An antibody Fv against a BrnT family toxin

The binder covers a patch of a bacterial BrnT family toxin where strands carrying aromatic and aliphatic side chains meet a helix and loops bearing aspartates. All structures and changes in binding described here come from computation, not experiment.

Target sequence: MRKHGVDFADAATIFDDPLAVTVPDEGTEESRFVTIGSDAQARVLVVVYVWRDVRIRIISARRASRSEWRQYEG

Starting Fv: VH: QVQLVQSGSEVKKPGASVKVSCKASGYTFLLYPLSWVRQAPGQGLEWMGWINPMIGKAKYGNNLQGRVTVTTDTSTATAYMEVRSLTSDDTAVYYCARHDGEVEGYTLSVWGQGTLVTVSS VL: DVVMTQSPLSLPVTLGQPASISCRSSQSFLDSNGNTYLNWFQQRPGQSPRRLIYKASTRASGVPDRFSGSGSGTTFTLKISRVEAEDVGIYYCMQGSQGQITFGQGTKVEIK

The predicted pose of the binder on its target:
């Protein structure tokens, strides 16, 4: 459950960030989403996931780039 | 601080409809699907359905005969559950319950206080 | 159609003694990591249900350590190591699969 040095369990904590920004990831798979948020360690992460009914399955998690961090800042 | 607060008790006649509300607070509404669960007097818990507000998808229990509709209003962070064509068998306490934002499973971490619906002639 | 069967349905217990509740599912449920998603809830008289255990063995926040869950595949157990008066109520197992959620019938725990 690790990709790009980010443990998916740690990455999941971004969903508790009230400032997280979520956009659909159109054009690949049904119901894929991207959320940019701050995890419990105060890292700004980019997490790609799908919904399975009422559950989230994380596909990838990594630290945000400069442009993605700008998107998080607004 | 995560809370689910439901609308008050209702008394209905057979054949009517009832719509129960569930107001969520203390979390990001779109990120956490909600289930509705009912309990007839002296009986066990019966799952009625869930709604996932982010993807606009709902599923229902097989024994509900198409009489149940769940919806959300994201602007007010409120979920609704409607039962149509009521009979006395629909007398129950109706609960909303939030699915945990867990990556790995079905669970119901926070429950509303319940709404008693009584169907009598 | 998943059926969740609890036993016993009624469990009179002596204060300070252990208690055990069984839950059997008609189908085995495993996630992509081989973990089993079995929940246990407690409903005290006049109250809403409260989550005790999820993922078969993980205690929810604020649940005393006298409660433990175990099992895998189709058979699961909730144990109370030393029953206290506040443990009176109805206990339910629950599992979800394929977008459906199923509760067991409930086990009523009362002090004898």
């Amino acid at each position: 459950m690790r990709k790009h040095g980010v443990d998916f369990a740690d990455a999941a904590t971004i969903f508790d960030d009230p400032l997280a920004v979520t956009v659909p990831d159109e054009g690949t798979e049904e119901s894929r989403f991207v959320t940019i948020g701050s995890d419990a360690q105060a890292r700004v992460l980019v997490v790609v996931y799908v919904w399975r009914d009422v559950r989230i399955r994380i596909i990838s998690a990594r630290r945000a780039s400069r442009s993605e961090w700008r998107q998080y800042e607004g | 601080q995560v809370q689910l607060v439901q609308s008050g008790s209702e008394v209905k006649k057979p054949g009517a409809s009832v719509k129960v509300s569930c107001k969520a607070s203390g979390y990001t509404f779109l990120l956490y699907p909600l289930s509705w669960v009912r309990q007839a007097p002296g009986q066990g818990l019966e799952w009625m359905g869930w709604i996932n507000p982010m993807i606009g998808k709902a599923k229902y229990g097989n024994n509900l005969q198409g009489r149940v509709t769940v919806t959300t209003d994201t602007s007010t962070a409120t979920a609704y559950m409607e039962v149509r064509s009521l009979t006395s068998d629909d007398t129950a306490v109706y609960y909303c319950a939030r699915h945990d934002g867990e990556v790995e499973g079905y669970t119901l971490s926070v429950w509303g206080q319940g709404t008693l619906v009584t169907v009598s002639s | 159609d998943v059926v969740m069967t609890q036993s016993p349905l009624s469990l009179p217990v002596t204060l300070g003694q252990p208690a055990s509740i069984s839950c059997r599912s008609s189908q085995s449920f495993l996630d992509s990591n081989g973990n089993t998603y079995l929940n246990w809830f407690q409903q005290r008289p006049g109250q809403s249900p409260r989550r005790l255990i999820y993922k078969a063995s993980t205690r929810a926040s604020g649940v005393p350590d006298r409660f433990s869950g175990s099992g895998s595949g189709t058979t699961f157990t909730l144990k109370i190591s030393r029953v206290e008066a506040e443990d009176v109520g109805i206990y339910y197992c629950m599992q979800g699969s394929q977008g459906q959620i199923t509760f067991g019938q409930g086990t009523k725990v009362e002090i004898k």

Numbering is sequential along each chain. Each trial is made from, and compared with, the incumbent, the best design so far.

Trial 1. Heavy-chain proline 33 to glutamine replaces a ring resting against target Trp51 and Val54. The variant ranks worse. Its pose is uncertain, but a flexible polar side chain plausibly suits this nonpolar spot poorly.

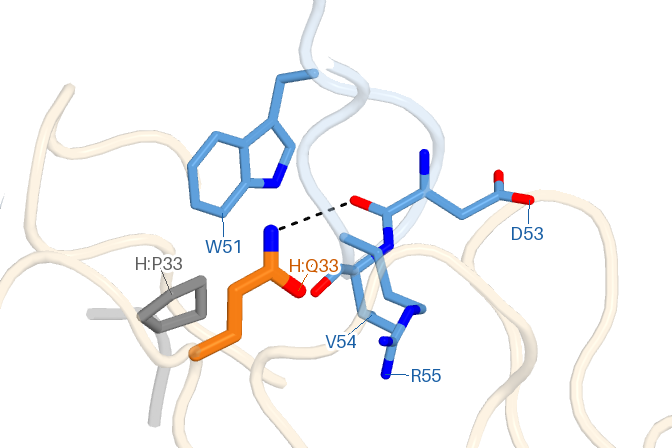
Heavy-chain proline 33 to glutamine near Trp51 and Val54, with the old side chain gray, the new orange and target residues blue. Only one of the repeated predictions is pictured each time, with dashes for its possible hydrogen bonds; the text follows the consensus of the predictions, so the two can differ.

Trial 2. Heavy-chain glutamate 104 to glycine removes a side chain at a position that only grazes target Arg55 and Ile56. The ranking is about level, and the incumbent stays. No reliable pose emerges to interpret.

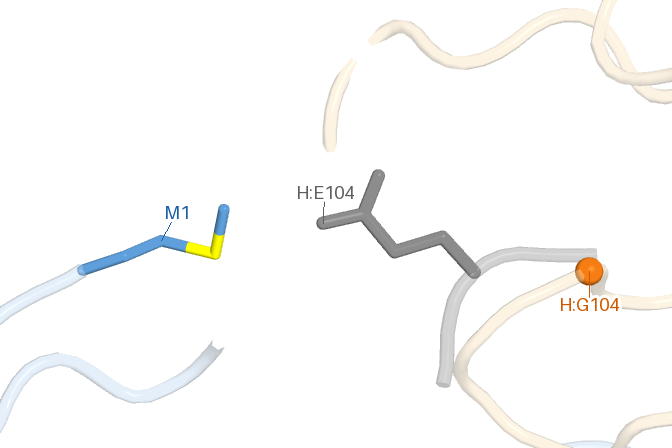
Heavy-chain glutamate 104 to glycine, overlaid on the earlier pose, with target Met1.

Trial 3. Heavy-chain methionine 54 to glutamine alters a residue lying against target Thr22, Phe33 and Trp51. The replacement is predicted to stabilize the complex and is kept. Gln54 leaves Thr22 but retains the aromatic packing and hydrogen-bonds to target Tyr49 and Trp51. Its amide probably satisfies the polar groups on those rings while preserving methionine's reach.

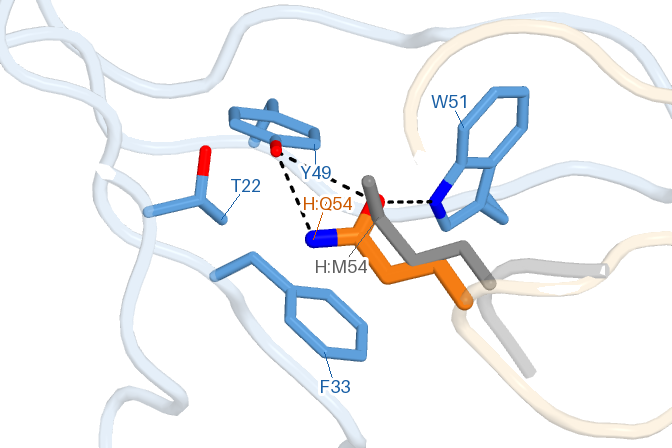
Heavy-chain methionine 54 to glutamine, with target Thr22, Phe33, Tyr49 and Trp51.

Trial 4. Heavy-chain asparagine 52 to lysine replaces an amide that touches target Trp51 and hydrogen-bonds to the Asp53 backbone. This is expected to hurt greatly. There is no dependable pose, though lysine seems too long to reproduce that bond.

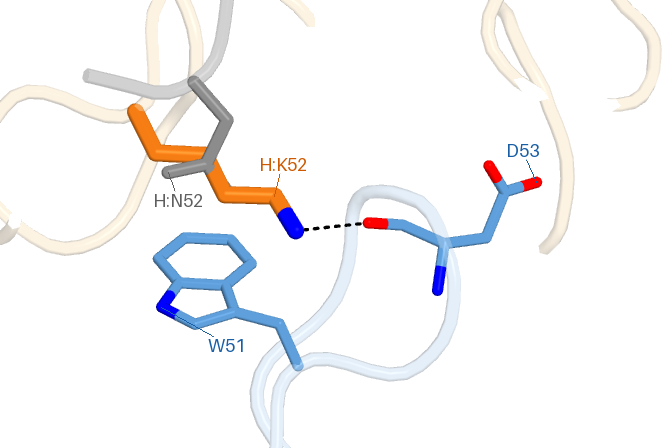
Heavy-chain asparagine 52 to lysine, beside target Trp51 and Asp53.

Trial 5. Heavy-chain tyrosine 32 to glutamine comes with heavy-chain glycine 101 to threonine. Tyr32 hydrogen-bonds to target Asp16 and the Phe15 backbone; Gly101 has no lasting contact. The pair ranks better and becomes the incumbent. Gln32 keeps those bonds, Thr101 nestles against target Phe15, Trp51 and Ile56, and heavy-chain Thr28 bonds to the target Asp17 backbone. Covering nonpolar surface may explain the gain, though neither replacement is tested alone.

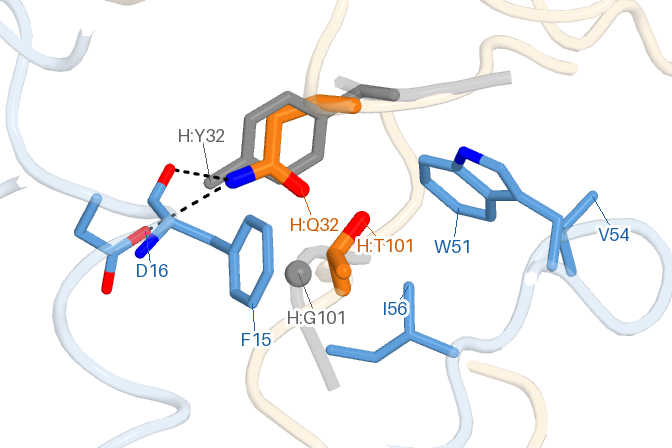
Heavy-chain tyrosine 32 to glutamine and glycine 101 to threonine, with target Phe15, Asp16, Trp51 and Ile56.

Trial 6. Heavy-chain aspartate 100 to arginine accompanies heavy-chain valine 103 to threonine. Asp100 sits near the similarly charged target Asp16, while Val103 now lacks a consistent partner. Together they are expected to help, and both carry forward. Arg100 forms a salt bridge with Asp16, and Thr103 touches target Ile56. Heavy-chain Glu102 leaves target Ala12 and Asp16 and bonds backbone to backbone with Ile56. Turning repulsion into attraction is a likely contributor, although the credit cannot be divided.

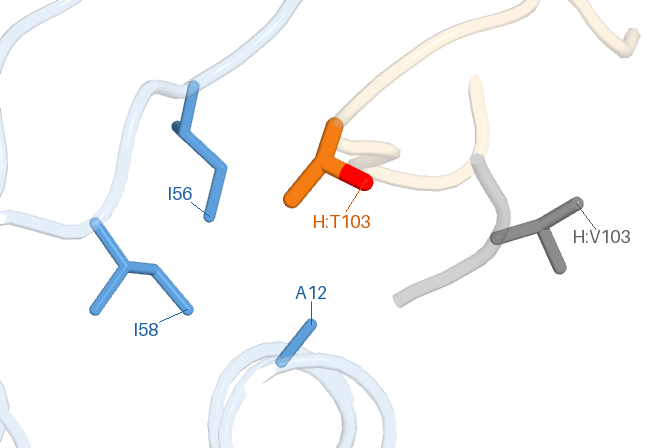
Heavy-chain valine 103 to threonine, the old binder overlaid on the new pose, with target Ala12, Ile56 and Ile58.

Trial 7. Light-chain glutamine 98 to asparagine shortens a residue with no persistent target contact. It ranks better and is retained. Asn98 has no such contact either, so the contacts leave the gain unexplained.

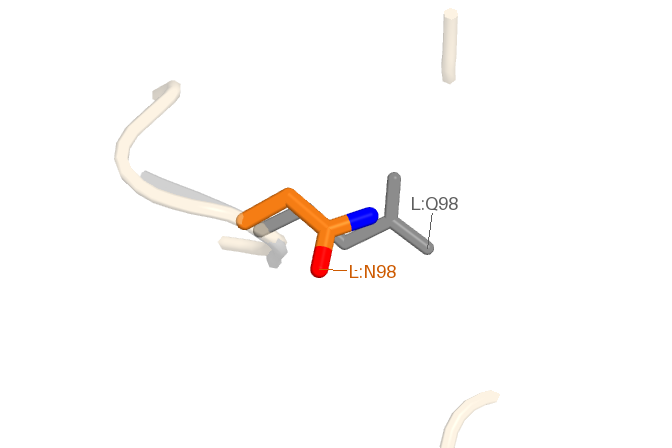
Light-chain glutamine 98 to asparagine, with no target residue near enough to draw.

Trial 8. Heavy-chain proline 33 to leucine enlarges the residue against target Trp51 and Val54. It is predicted to destabilize the complex severely. Leu33 touches the same partners, but heavy-chain Asn52 and Lys57 lose their bonds to target Asp53, and heavy-chain Gln54 loses its packing against Trp51. The bulk may displace the neighbouring loop, outweighing a new hydrogen bond from light-chain Tyr37 to target Arg55.

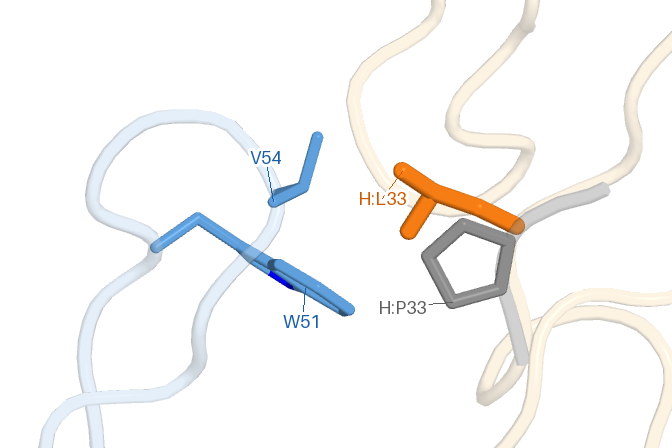
Heavy-chain proline 33 to leucine, with target Trp51 and Val54.

Trial 9. Heavy-chain threonine 28 to serine is paired with heavy-chain histidine 99 to phenylalanine. Thr28 hydrogen-bonds to the target backbone at Asp17 and Pro18; His99 leans on target Val54. The result ranks worse. Ser28 merely brushes its loop. Phe99 still meets Val54, but heavy-chain Thr101 trades its nonpolar packing for a bond to the Val54 backbone. Either loss could be responsible.

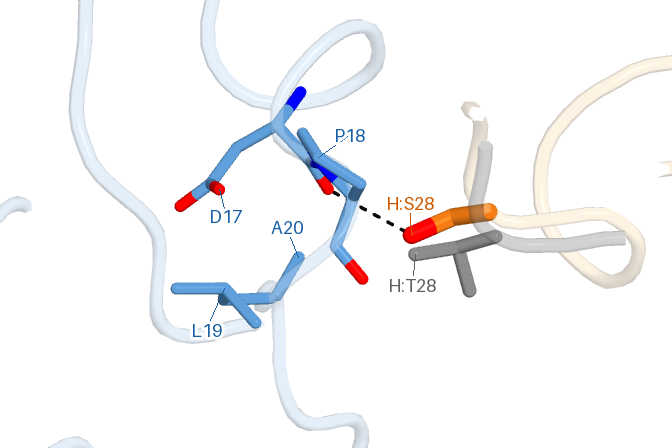
Heavy-chain threonine 28 to serine, beside target Asp17, Pro18 and Ala20.

Trial 10. Heavy-chain proline 33 to leucine returns with heavy-chain glutamate 102 to isoleucine. Pro33 contacts target Trp51 and Val54, and Glu102 pairs its backbone with that of target Ile56. The combination ranks far worse. Ile102 lies against target Phe15, Trp51 and Ile56 without that pairing, and heavy-chain Asn52 again loses its bond. Given trial 8, Leu33 alone could account for this.

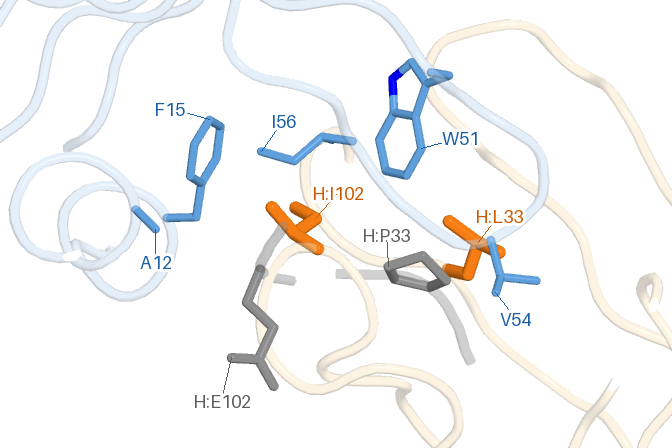
Heavy-chain proline 33 to leucine and glutamate 102 to isoleucine, with target Phe15, Trp51, Val54 and Ile56.

Trial 11. Heavy-chain glutamate 102 to isoleucine now joins light-chain asparagine 33 to aspartate. Glu102 has its backbone bond to target Ile56; Asn33 has no regular partner. They are expected to hurt badly. Ile102 meets target Ala12, Phe15 and Ile56, and light-chain Asp33 and Asp31 form salt bridges with target Arg55. However, the backbone bond disappears, as do the bonds from heavy-chain Asn52 and Lys57 to target Asp53, apparently a poor exchange.

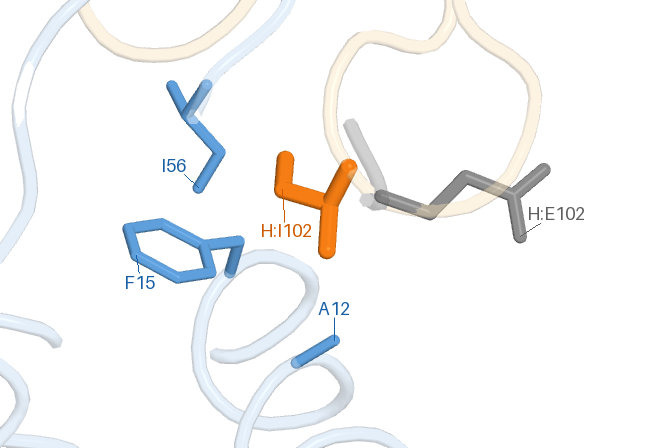
Heavy-chain glutamate 102 to isoleucine, with target Ala12, Phe15 and Ile56.

Trial 12. Heavy-chain threonine 28 to serine and proline 33 to leucine alter, respectively, the bonds to the target Asp17 and Pro18 backbone and the packing against target Trp51 and Val54. A large destabilization is predicted. Ser28 only skims the loop, Leu33 keeps proline's partners, and heavy-chain Asn52 loses its bond, again suggesting crowding by leucine.

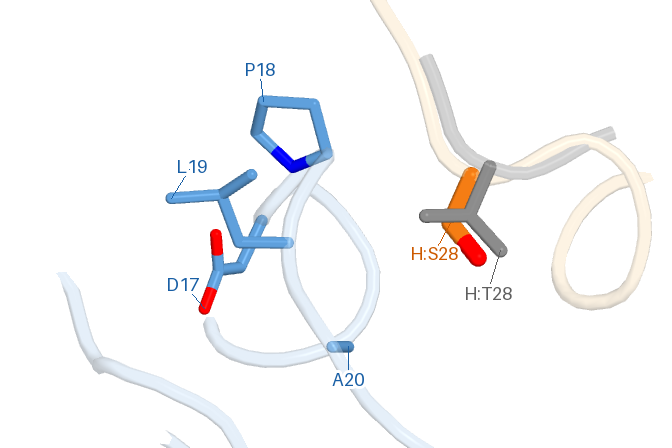
Heavy-chain threonine 28 to serine, with target Asp17 through Ala20.

Trial 13. Heavy-chain glutamine 54 to glycine comes with heavy-chain threonine 101 to serine. Gln54 engages target Phe33, Tyr49 and Trp51, while Thr101 covers target Phe15, Trp51 and Ile56. This ranks far worse. Gly54 scarcely reaches the rings, and Ser101 loses Phe15 while gaining a backbone bond to Ile56. Lost packing and amide hydrogen bonds probably explain the drop.

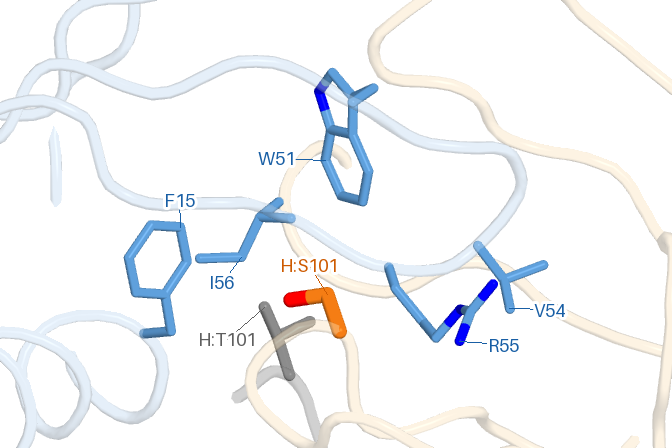
Heavy-chain threonine 101 to serine, with target Phe15, Trp51 and Ile56.

Trial 14. Heavy-chain leucine 31 to isoleucine accompanies heavy-chain glycine 105 to asparagine. Leu31 rests on target Phe15, and Gly105 grazes target Arg55. The pair is predicted to stabilize the complex and becomes the incumbent. Both keep their contacts, but heavy-chain Tyr27 now meets target Pro18, and heavy-chain Thr28 shifts a bond from the target Asp17 backbone to that of Ala20, also packing there. The loop may be seated better, though neither replacement is isolated.

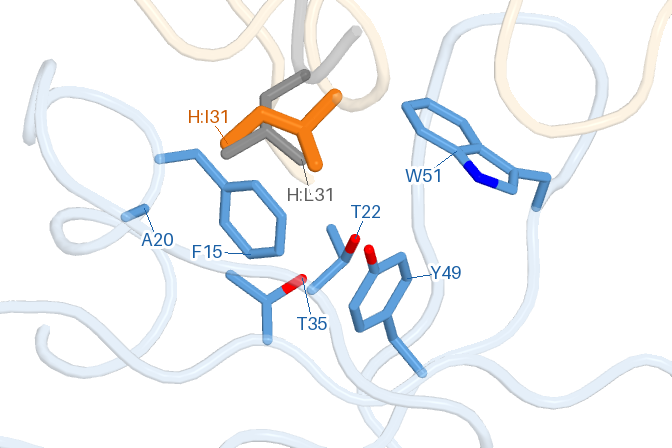
Heavy-chain leucine 31 to isoleucine, with target Phe15, Ala20, Tyr49 and Trp51.

Trial 15. Heavy-chain isoleucine 55 to threonine changes a residue touching target Phe33 and Trp51. It is expected neither to help nor to hurt, so Ile55 stays. Thr55 meets the same rings, suggesting that a smaller branched side chain suffices.

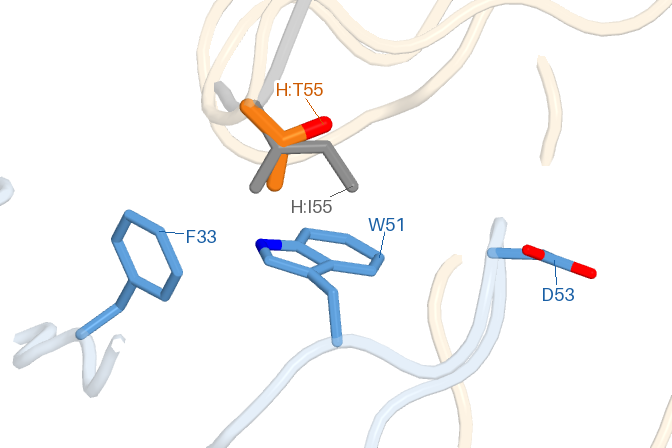
Heavy-chain isoleucine 55 to threonine, with target Phe33, Trp51 and Asp53.

Trial 16. Heavy-chain threonine 28 to methionine is combined with heavy-chain tyrosine 106 to aspartate. Thr28 bonds to the target backbone at Pro18 and Ala20; Tyr106 lies across target Val54 and Arg55. The variant ranks much worse. Met28 reaches target Phe15, Ala20 and Thr35 but lacks threonine's hydroxyl, Asp106 disengages, and heavy-chain Gln32 and Asn52 lose their bonds to the target backbone. Either replacement might drive this rearrangement.

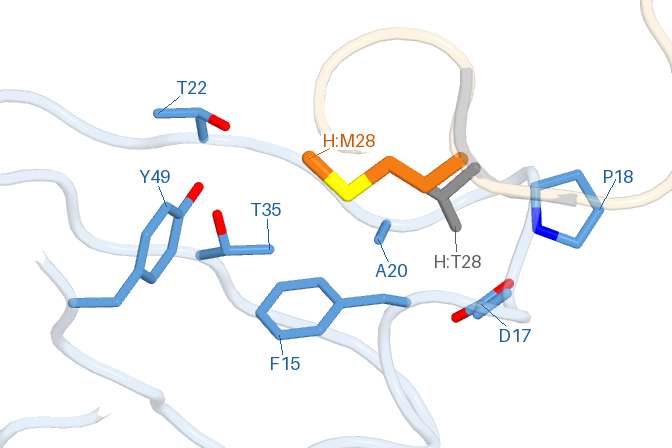
Heavy-chain threonine 28 to methionine, the old binder overlaid on the new pose, with target Phe15, Pro18, Ala20 and Thr35.

Trial 17. Light-chain glycine 96 to aspartate adds charge at a position without sustained target contact. It is predicted to destabilize the complex strongly. Asp96 forms a salt bridge with target Arg55, yet heavy-chain Tyr27 releases target Pro18 and heavy-chain Thr28 releases target Ala20. Reaching the arginine may tilt the Fv away from that loop.

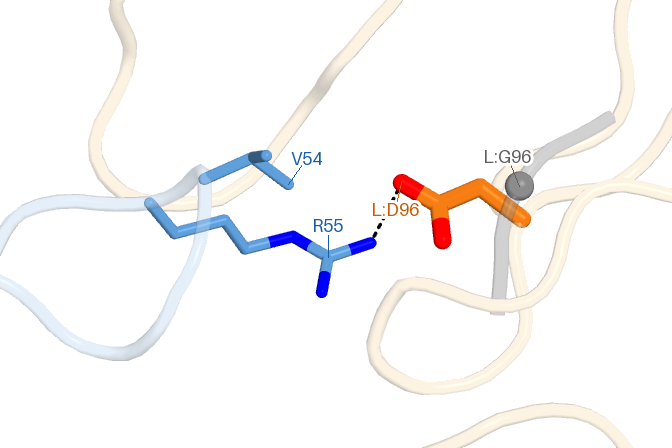
Light-chain glycine 96 to aspartate, with target Val54 and Arg55.

The best design is the incumbent from trial 14, which ranks far better than the start and has a confidently predicted interface. It carries heavy-chain Ile31, Gln32, Gln54, Arg100, Thr101, Thr103 and Asn105, plus light-chain Asn98.

Final Fv: VH: QVQLVQSGSEVKKPGASVKVSCKASGYTFLIQPLSWVRQAPGQGLEWMGWINPQIGKAKYGNNLQGRVTVTTDTSTATAYMEVRSLTSDDTAVYYCARHRTETENYTLSVWGQGTLVTVSS VL: DVVMTQSPLSLPVTLGQPASISCRSSQSFLDSNGNTYLNWFQQRPGQSPRRLIYKASTRASGVPDRFSGSGSGTTFTLKISRVEAEDVGIYYCMQGSNGQITFGQGTKVEIK

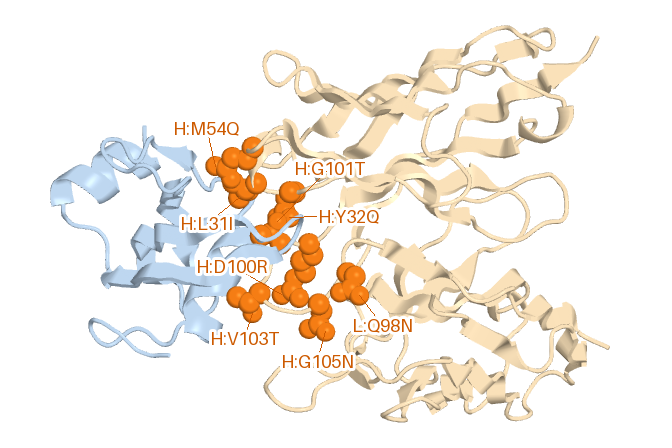
The final complex, with the target pale blue, the binder pale orange and side chains that differ from the start as orange spheres.

The predictions favor an interface carried by the heavy chain. Target Phe15, Trp51, Val54 and Ile56 suit compact packing from heavy-chain Ile31, Pro33 and Thr101, with heavy-chain Tyr106 alongside. At the aromatic patch, heavy-chain position 54 favors an amide that bonds to target Tyr49 and Trp51, while heavy-chain 55 accepts isoleucine or threonine. The acidic rim suits positive heavy-chain partners: Arg100 for target Asp16, and Lys57 and Lys59 for target Asp53. Hydrogen bonds to the target backbone from heavy-chain Thr28, Gln32, Glu102 and especially Asn52 appear worth preserving.

The predictions disfavor larger residues at heavy-chain 33 and 52, and trimming heavy-chain 54 and 101 together. Both variants that add a light-chain aspartate near target Arg55 also rank far worse, so a new salt bridge should be weighed against the contacts lost elsewhere.